Tuning a minibinder against a DUF985 domain-containing protein

The target is a DUF985 domain-containing protein, modelled with this sequence: MPLTAEQIIEMLELSPHPEGGHYRQTWAADAPEGTRPAGTCIYFLLKAGEQSHWHRVDAAEIWLWHAGAPLVLSLSATDEGPKQDLPLGPDLAAGERPQLVVPPGHWQAARSTGDWTLVSCTVSPGFRFEGFTLAPPEFDIP

Its site combines aromatic side chains, prolines, acidic residues and accessible backbone. A 65-residue minibinder meets it with two helices and their connecting loop, starting from: RIARRLRRKMREYFEHYFRTWLFFAKTYPDLSPEEKVRMLAHFLRQFAEQVRKARRELEREARRQ

Computed backbone of the complex, before any changes:
């Protein structure tokens, strides 16, 4: 029997995000205090009905599909769009890719197409709050 | 009425940004109190910017009517 989202959350020790999904940072590159790490990495799990709301970071982010349903990764260089919806998943013949890059400063959003999707996300150079912008709740890019 | 609509947006936006700050503060337990305050200031600046944008949009809608 396949694992449930709740089993994965427990096994990987993921924490809930109030905007949806479950996370844990698994790695940050060593760096001297006051300097930005070369990279960071998280596990991220999205269930049906949850989404990663529109946000952007000041660094490149790579989404890496691991398990579950394919995920739709939505990207836009601008507030106005149009957005690109890209399938993150294992079915190469269907046009899915298990690895997708979000350029620095691009808006990104995500949703699972099934019961759940498990990914990793890397940020290079490493994630920092000063570089993180979250869109307001009703924001959407056509 | 603009004032009522803006108050509703302000509440929604505050909850959105404040809850996000709480999540990150919990996720990164090694942050110093000073770093947590700096992070809160970052999210509050985003909140304030979005409230100003929402007010301008509401005022523009009122003029078009």
């Amino acid at each position: 029997m396949p694992l449930t989202a709740e089993q994965i959350i427990e096994m990987l020790e993921l924490s809930p995000h109030p905007e949806g999904g479950h996370y844990r940072q698994t790695w940050a590159a060593d760096a001297p205090e006051g300097t930005r790490p070369a990279g960071t990495c998280i596990y991220f799990l999205l269930k049906a009905g949850e989404q990663s709301h529109w946000h952007r970071v000041d660094a490149a982010e790579i989404w890496l599909w691991h398990a579950g349903a394919p995920l739709v990764l939505s990207l836009s260089a601008t507030d106005e769009g149009p957005k690109q919806d890209l399938p993150l998943g294992p079915d190469l013949a269907a046009g899915e890719r298990p690895q997708l890059v979000v350029p620095p400063g691009h808006w990104q959003a995500a949703r699972s197409t099934g019961d759940w999707t498990l990914v990793s996300c890397t940020v290079s150079p490493g994630f920092r709050f000063e570089g993180f912008t979250l869109a307001p709740p009703e924001f959407d890019i056509p | 009425r603009i004032a009522r609509r803006l108050r509703r947006k302000m509440r929604e936006y505050f909850e959105h940004y404040f809850r996000t700050w709480l999540f990150f503060a919990k996720t990164y337990p090694d942050l110093s109190p000073e770093e947590k305050v700096r992070m809160l200031a970052h999210f509050l600046r985003q909140f304030a910017e979005q409230v100003r944008k929402a007010r301008r949009e509401l005022e523009r809608e009122a003029r078009r009517q």

All structures and binding outcomes here are computed rather than measured. Each step is compared with the incumbent, the best design so far, and its substitutions carry forward only if they improve on it.

Step 1 is H42N in the binder's second helix, where His42 hydrogen-bonds to the backbone of target Phe129 and Phe132 and rests against Phe129 and Glu130. Against the target, H42N makes for an unchanged binder in the prediction. Asparagine keeps both hydrogen bonds but loses the Phe129 packing, suggesting that the bonds matter more than the ring.

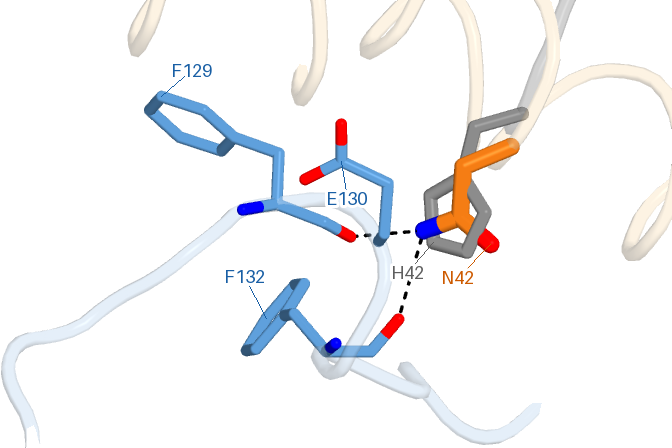
H42N, with the old side chain gray, the new one orange, and target Phe129, Glu130 and Phe132 blue. These views use one predicted model apiece and draw its polar contacts as dashes; only those that persist from model to model count as bonds in the text.

Step 2, Q50N, shortens a second-helix glutamine lying against target Pro136. The predicted consequence is that binding improves, and this becomes the incumbent. Asparagine touches the same proline, so the contacts don't explain the gain.

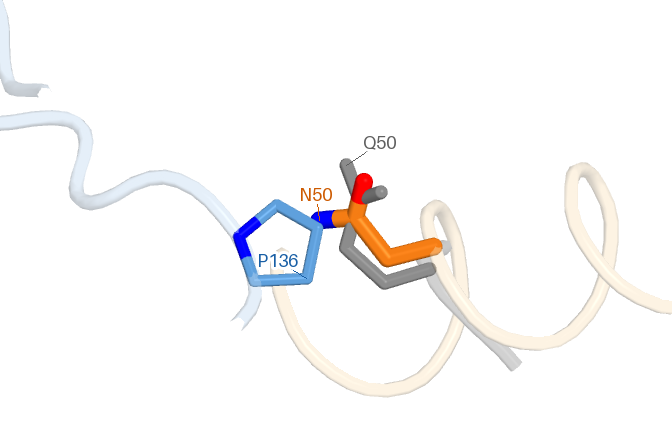
Q50N beside target Pro136.

Step 3, H42Q, replaces the histidine bonded to the target backbone at Phe129 and Phe132. From what the model says, this likely diminishes binding. Glutamine bonds to the backbone of target Glu130 instead, perhaps because its amide reaches farther than asparagine's.

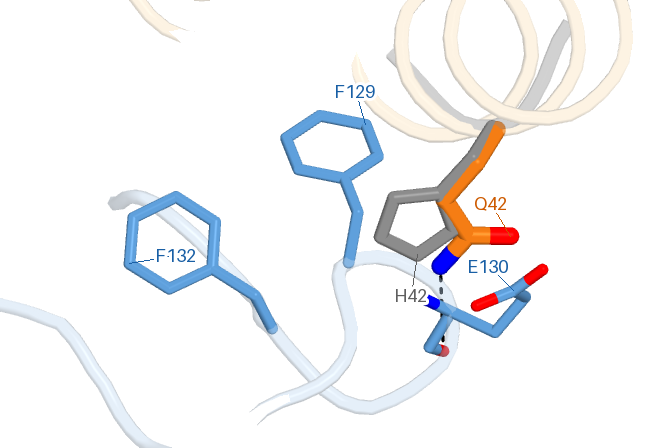
H42Q with target Phe129, Glu130 and Phe132.

Step 4, E12M, removes a first-helix negative charge near the similarly charged target Glu138. Following it, the binder is predicted to bind about as strongly as before. Methionine meets target Pro137, while binder Thr27 leaves target Tyr23, so gains and losses may cancel.

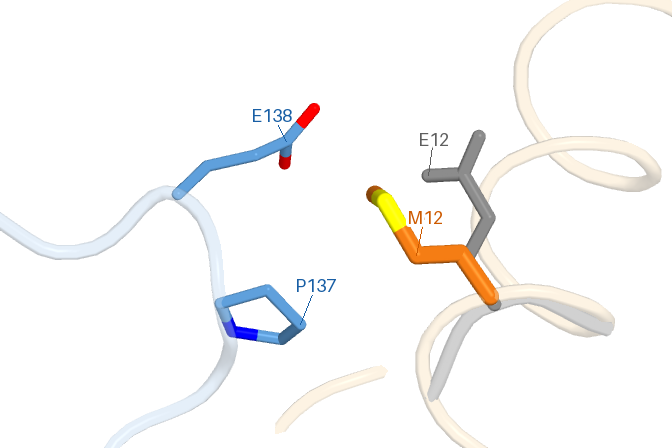
E12M near target Pro137 and Glu138.

Step 5 is K9E, at a first-helix lysine that forms a salt bridge with target Glu138. Predicted binding after K9E is weaker. Two carboxylates now sit close together, presumably turning attraction into repulsion.

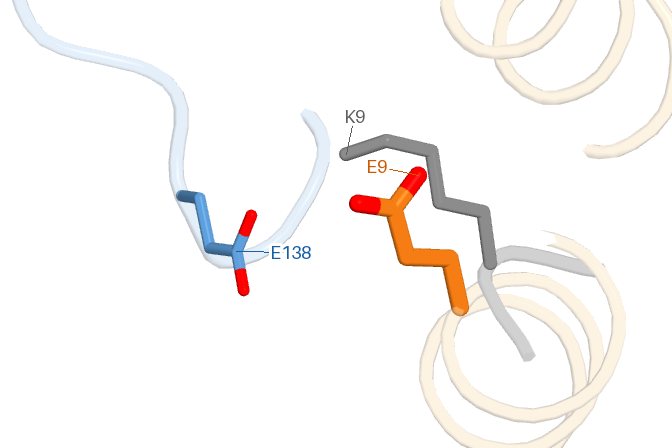
K9E beside target Glu138.

Step 6, F24W, enlarges a first-helix ring nestled against target Phe127 and Phe132. It makes for an essentially unchanged binder in the model. Tryptophan keeps both partners and adds target Phe129, while binder Thr27 loses target Tyr23. This aromatic patch seems to accommodate extra bulk without rewarding it.

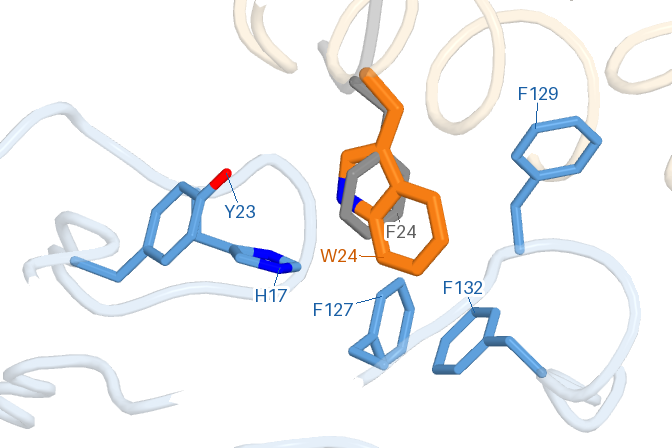
F24W among target His17, Tyr23, Phe127, Phe129 and Phe132.

Step 7 pairs Y13G with H42F. In the first helix, Tyr13 covers target Pro136, Pro137 and Glu138 and hydrogen-bonds to that glutamate, while binder His42 holds the target backbone. The computed consequence is that binding worsens greatly. Glycine only grazes Pro137, and phenylalanine keeps the histidine's packing without its hydrogen bonds. Binder Tyr17 picks up Pro136, apparently too little compensation. Glycine can also destabilize a helix, but neither substitution can be blamed alone.

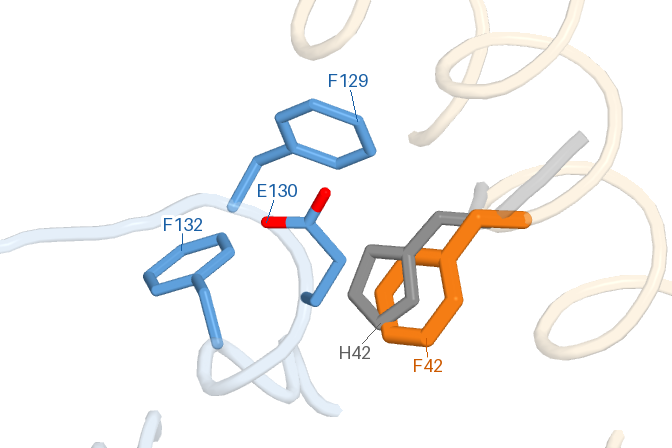
H42F with target Phe129, Glu130 and Phe132.

Step 8, E12I, returns to the binder glutamate near target Glu138. The model says it likely has no appreciable effect on binding. Isoleucine just brushes target Pro137. Together with E12M, this suggests that the charge repulsion here costs little.

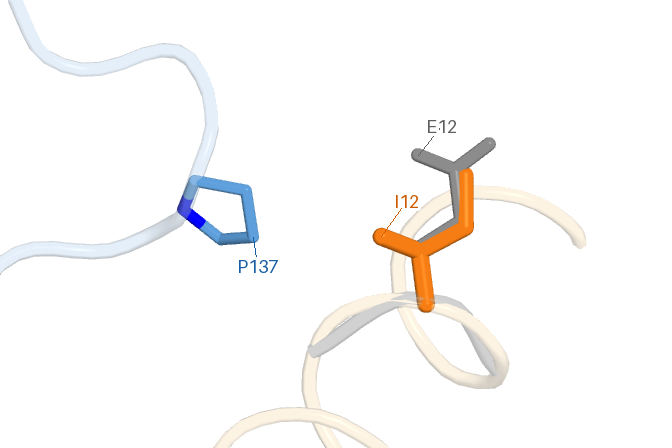
E12I near target Pro137.

Step 9, F24I, swaps the ring touching target Phe127 and Phe132 for a branched aliphatic group. Following it, the binder is expected to bind more weakly. Isoleucine contacts target Pro18 and Phe129 instead. Since tryptophan keeps the original partners and is tolerated, a broad aromatic face is probably needed to reach them.

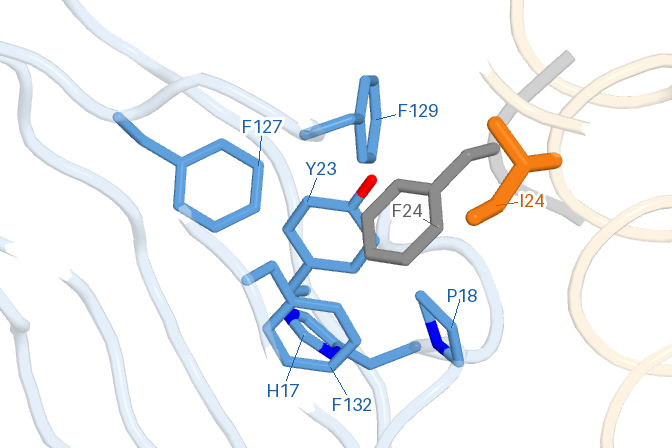
F24I among target His17, Pro18, Tyr23, Phe127, Phe129 and Phe132.

Step 10, K9N, puts a neutral amide in place of the lysine paired with target Glu138. Modelled binding afterward is weaker. Asparagine finds no lasting partner, and binder Tyr13 also loses its hold on Glu138. Both substitutions for this lysine remove the salt bridge, so the attraction itself seems valuable.

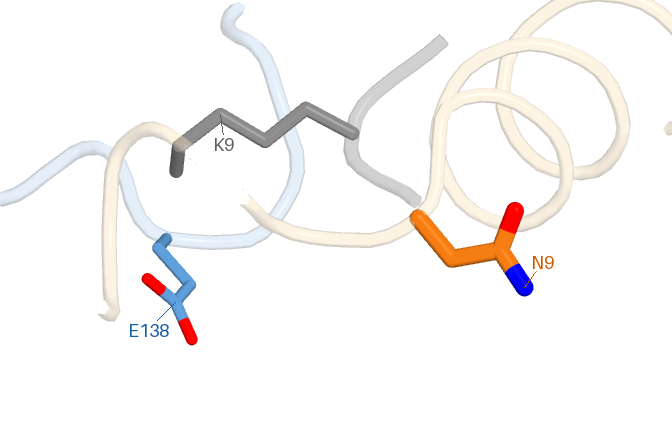
K9N with target Glu138.

Step 11 combines T20A and Y28L. First-helix Thr20 leans on target Leu134, and Tyr28 in the binder's loop hydrogen-bonds to target Gln25. The pair makes for a better predicted binder, and both join the incumbent. Alanine scarcely reaches Leu134, the new leucine settles against target Phe127, and binder Arg38 loses its salt bridge to target Glu130. The new hydrophobic contact may outweigh the polar losses, though neither substitution is tested alone.

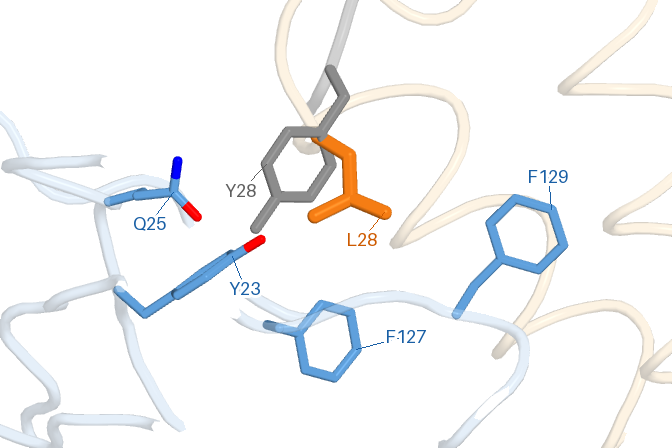
Y28L with target Tyr23, Gln25, Phe127 and Phe129.

Step 12, Y13I, changes only the tyrosine spanning target Pro136, Pro137 and Glu138. As a consequence, predicted binding worsens. Isoleucine makes just a glancing contact with Pro137, although binder Arg38 gains target Phe129. Aromatic rings stack well against prolines, and a shorter branched group probably cannot cover this loop.

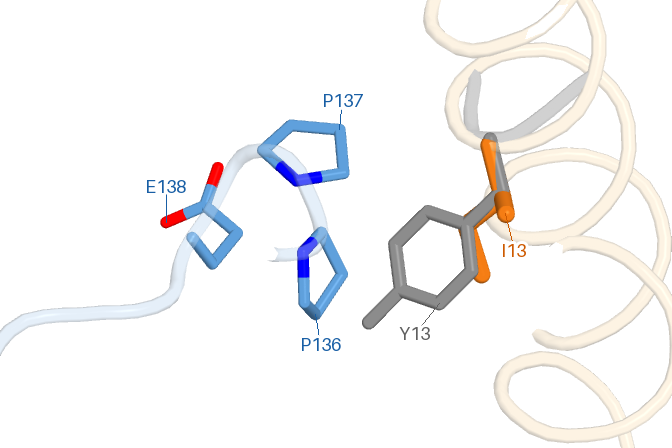
Y13I beside target Pro136, Pro137 and Glu138.

Step 13 joins H42Y with N50H, changing the backbone-bonding histidine and the asparagine on target Pro136. According to the model, the pair likely diminishes binding. The new histidine stays on Pro136. Tyrosine adds packing against target Phe132 and keeps that backbone bond, but trades the bond to Phe129 for one to Glu130. That trade may hurt, as may the change at binder position 50.

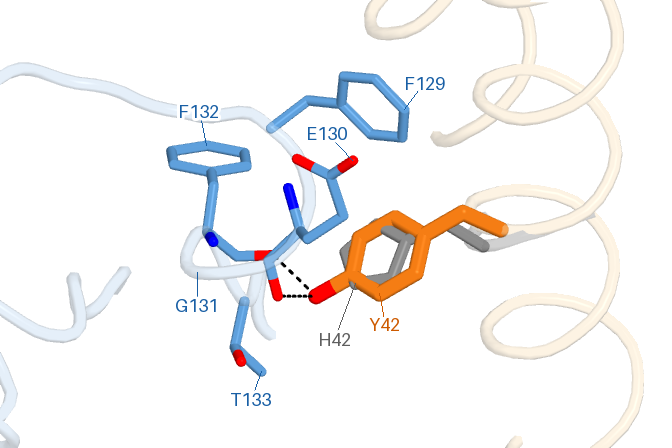
H42Y with target Phe129, Glu130, Gly131, Phe132 and Thr133.

Step 14 is Y13Q with E35Y. Binder Tyr13 lies across target Pro136 to Glu138, while second-helix Glu35 skims target Phe129. Following these substitutions, the binder is predicted to bind far more weakly. Glutamine keeps a hydrogen bond to Glu138 but none of the packing, and the new tyrosine still only skims Phe129. Binder Leu28 leaves target Phe127, while binder Arg38 regains its salt bridge. Lost packing is a plausible cause, though the two effects can't be separated.

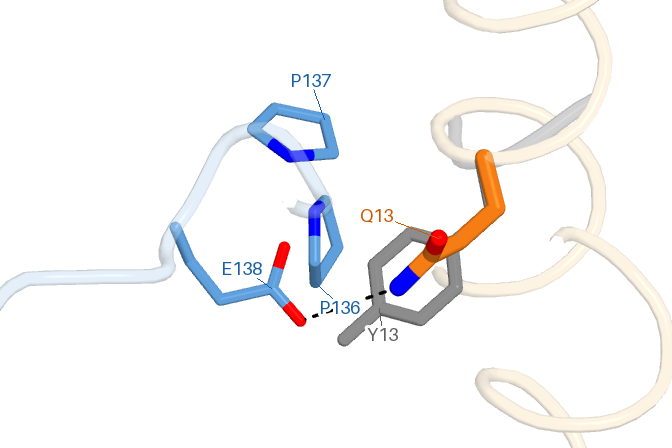
Y13Q beside target Pro136, Pro137 and Glu138.

Step 15, Q46M, replaces a second-helix glutamine that touches target Thr133 and hydrogen-bonds to the backbone of Phe132 and Leu134. Computed binding after Q46M is about the same. Methionine lies along Thr133 and Leu134, so nonpolar contact may repay the missing bonds.

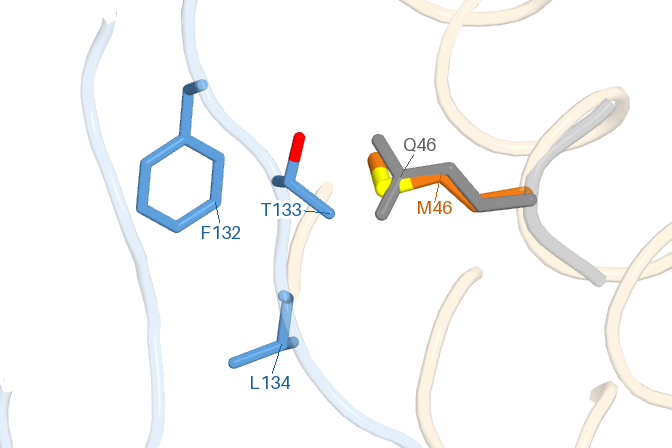
Q46M along target Phe132, Thr133 and Leu134.

Step 16 is F23I, at a first-helix ring contacting target His17, Pro18 and Tyr23. In the model it makes for a better binder, which becomes the incumbent. Isoleucine fits against target Pro16, His17 and Pro18. Binder Ala20 now reaches Pro18 too, and binder Phe24 gains target His17 and Tyr23, suggesting that the smaller side chain lets its neighbors settle closer.

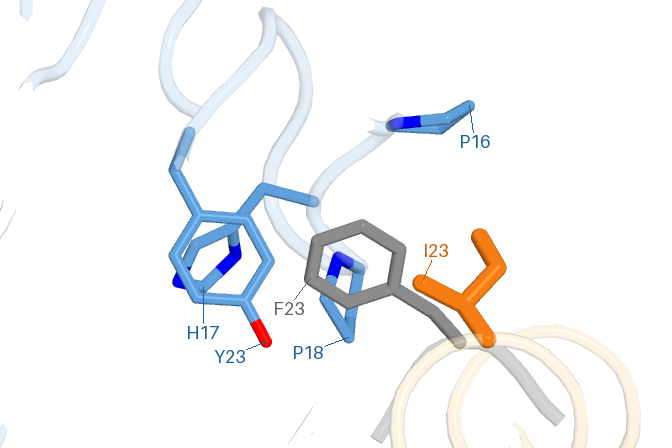
F23I with target Pro16, His17, Pro18 and Tyr23.

Step 17 combines L28H and E35I, changing the loop leucine on target Phe127 and the glutamate at the edge of target Phe129. The predicted result is that binding worsens. Histidine only brushes target Tyr23 and Phe129, and isoleucine has no consistent contact. Binder Phe24 exchanges target Tyr23 and Phe127 for Phe129, and binder Thr27 also loses Tyr23, although binder Arg38 recovers its salt bridge. Disturbed aromatic packing is the likely cost, and either substitution could contribute.

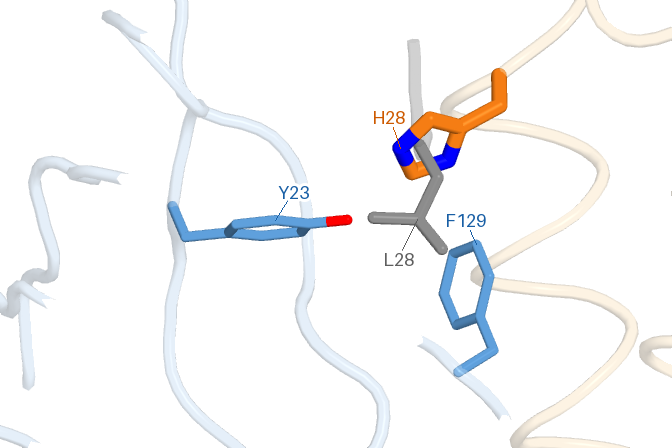
L28H near target Tyr23 and Phe129, with the old binder laid onto the new pose.

The best design overall carries T20A, F23I, Y28L and Q50N. It is predicted to bind far better than the starting design, with a confidently modelled interface. Its sequence is: RIARRLRRKMREYFEHYFRAWLIFAKTLPDLSPEEKVRMLAHFLRQFAENVRKARRELEREARRQ

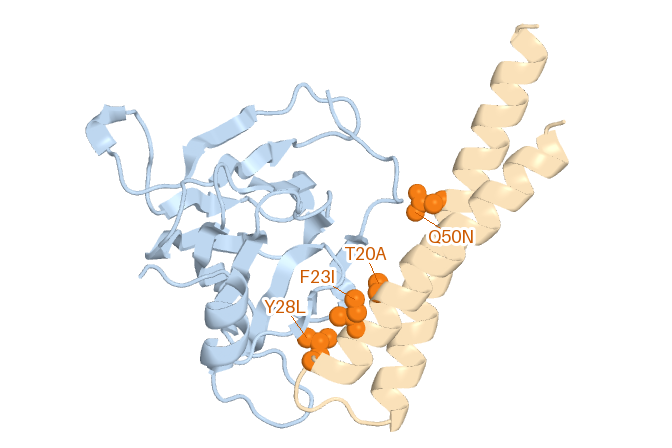
The final complex, with the target pale blue, the binder pale orange and side chains that differ from the start as orange spheres.

For this target, the predictions favor a positive charge at binder position 9 facing target Glu138, tyrosine at 13 across target Pro136 and Pro137, and an aromatic ring at 24 reaching target Phe127 and Phe132. At binder position 42 they favor histidine or asparagine, which bond to the backbone of both Phe129 and Phe132. They also prefer smaller residues in places: isoleucine at 23, asparagine at 50, and alanine at 20 together with leucine at 28. Binder position 12 tolerates methionine or isoleucine, and 46 tolerates methionine.

The predictions argue against neutralizing or reversing binder Lys9, removing the rings at 13 or 24, or giving position 42 a side chain that shifts its backbone hydrogen bonds. Nor do they favor sacrificing contact with target Phe127, even when the salt bridge to target Glu130 returns.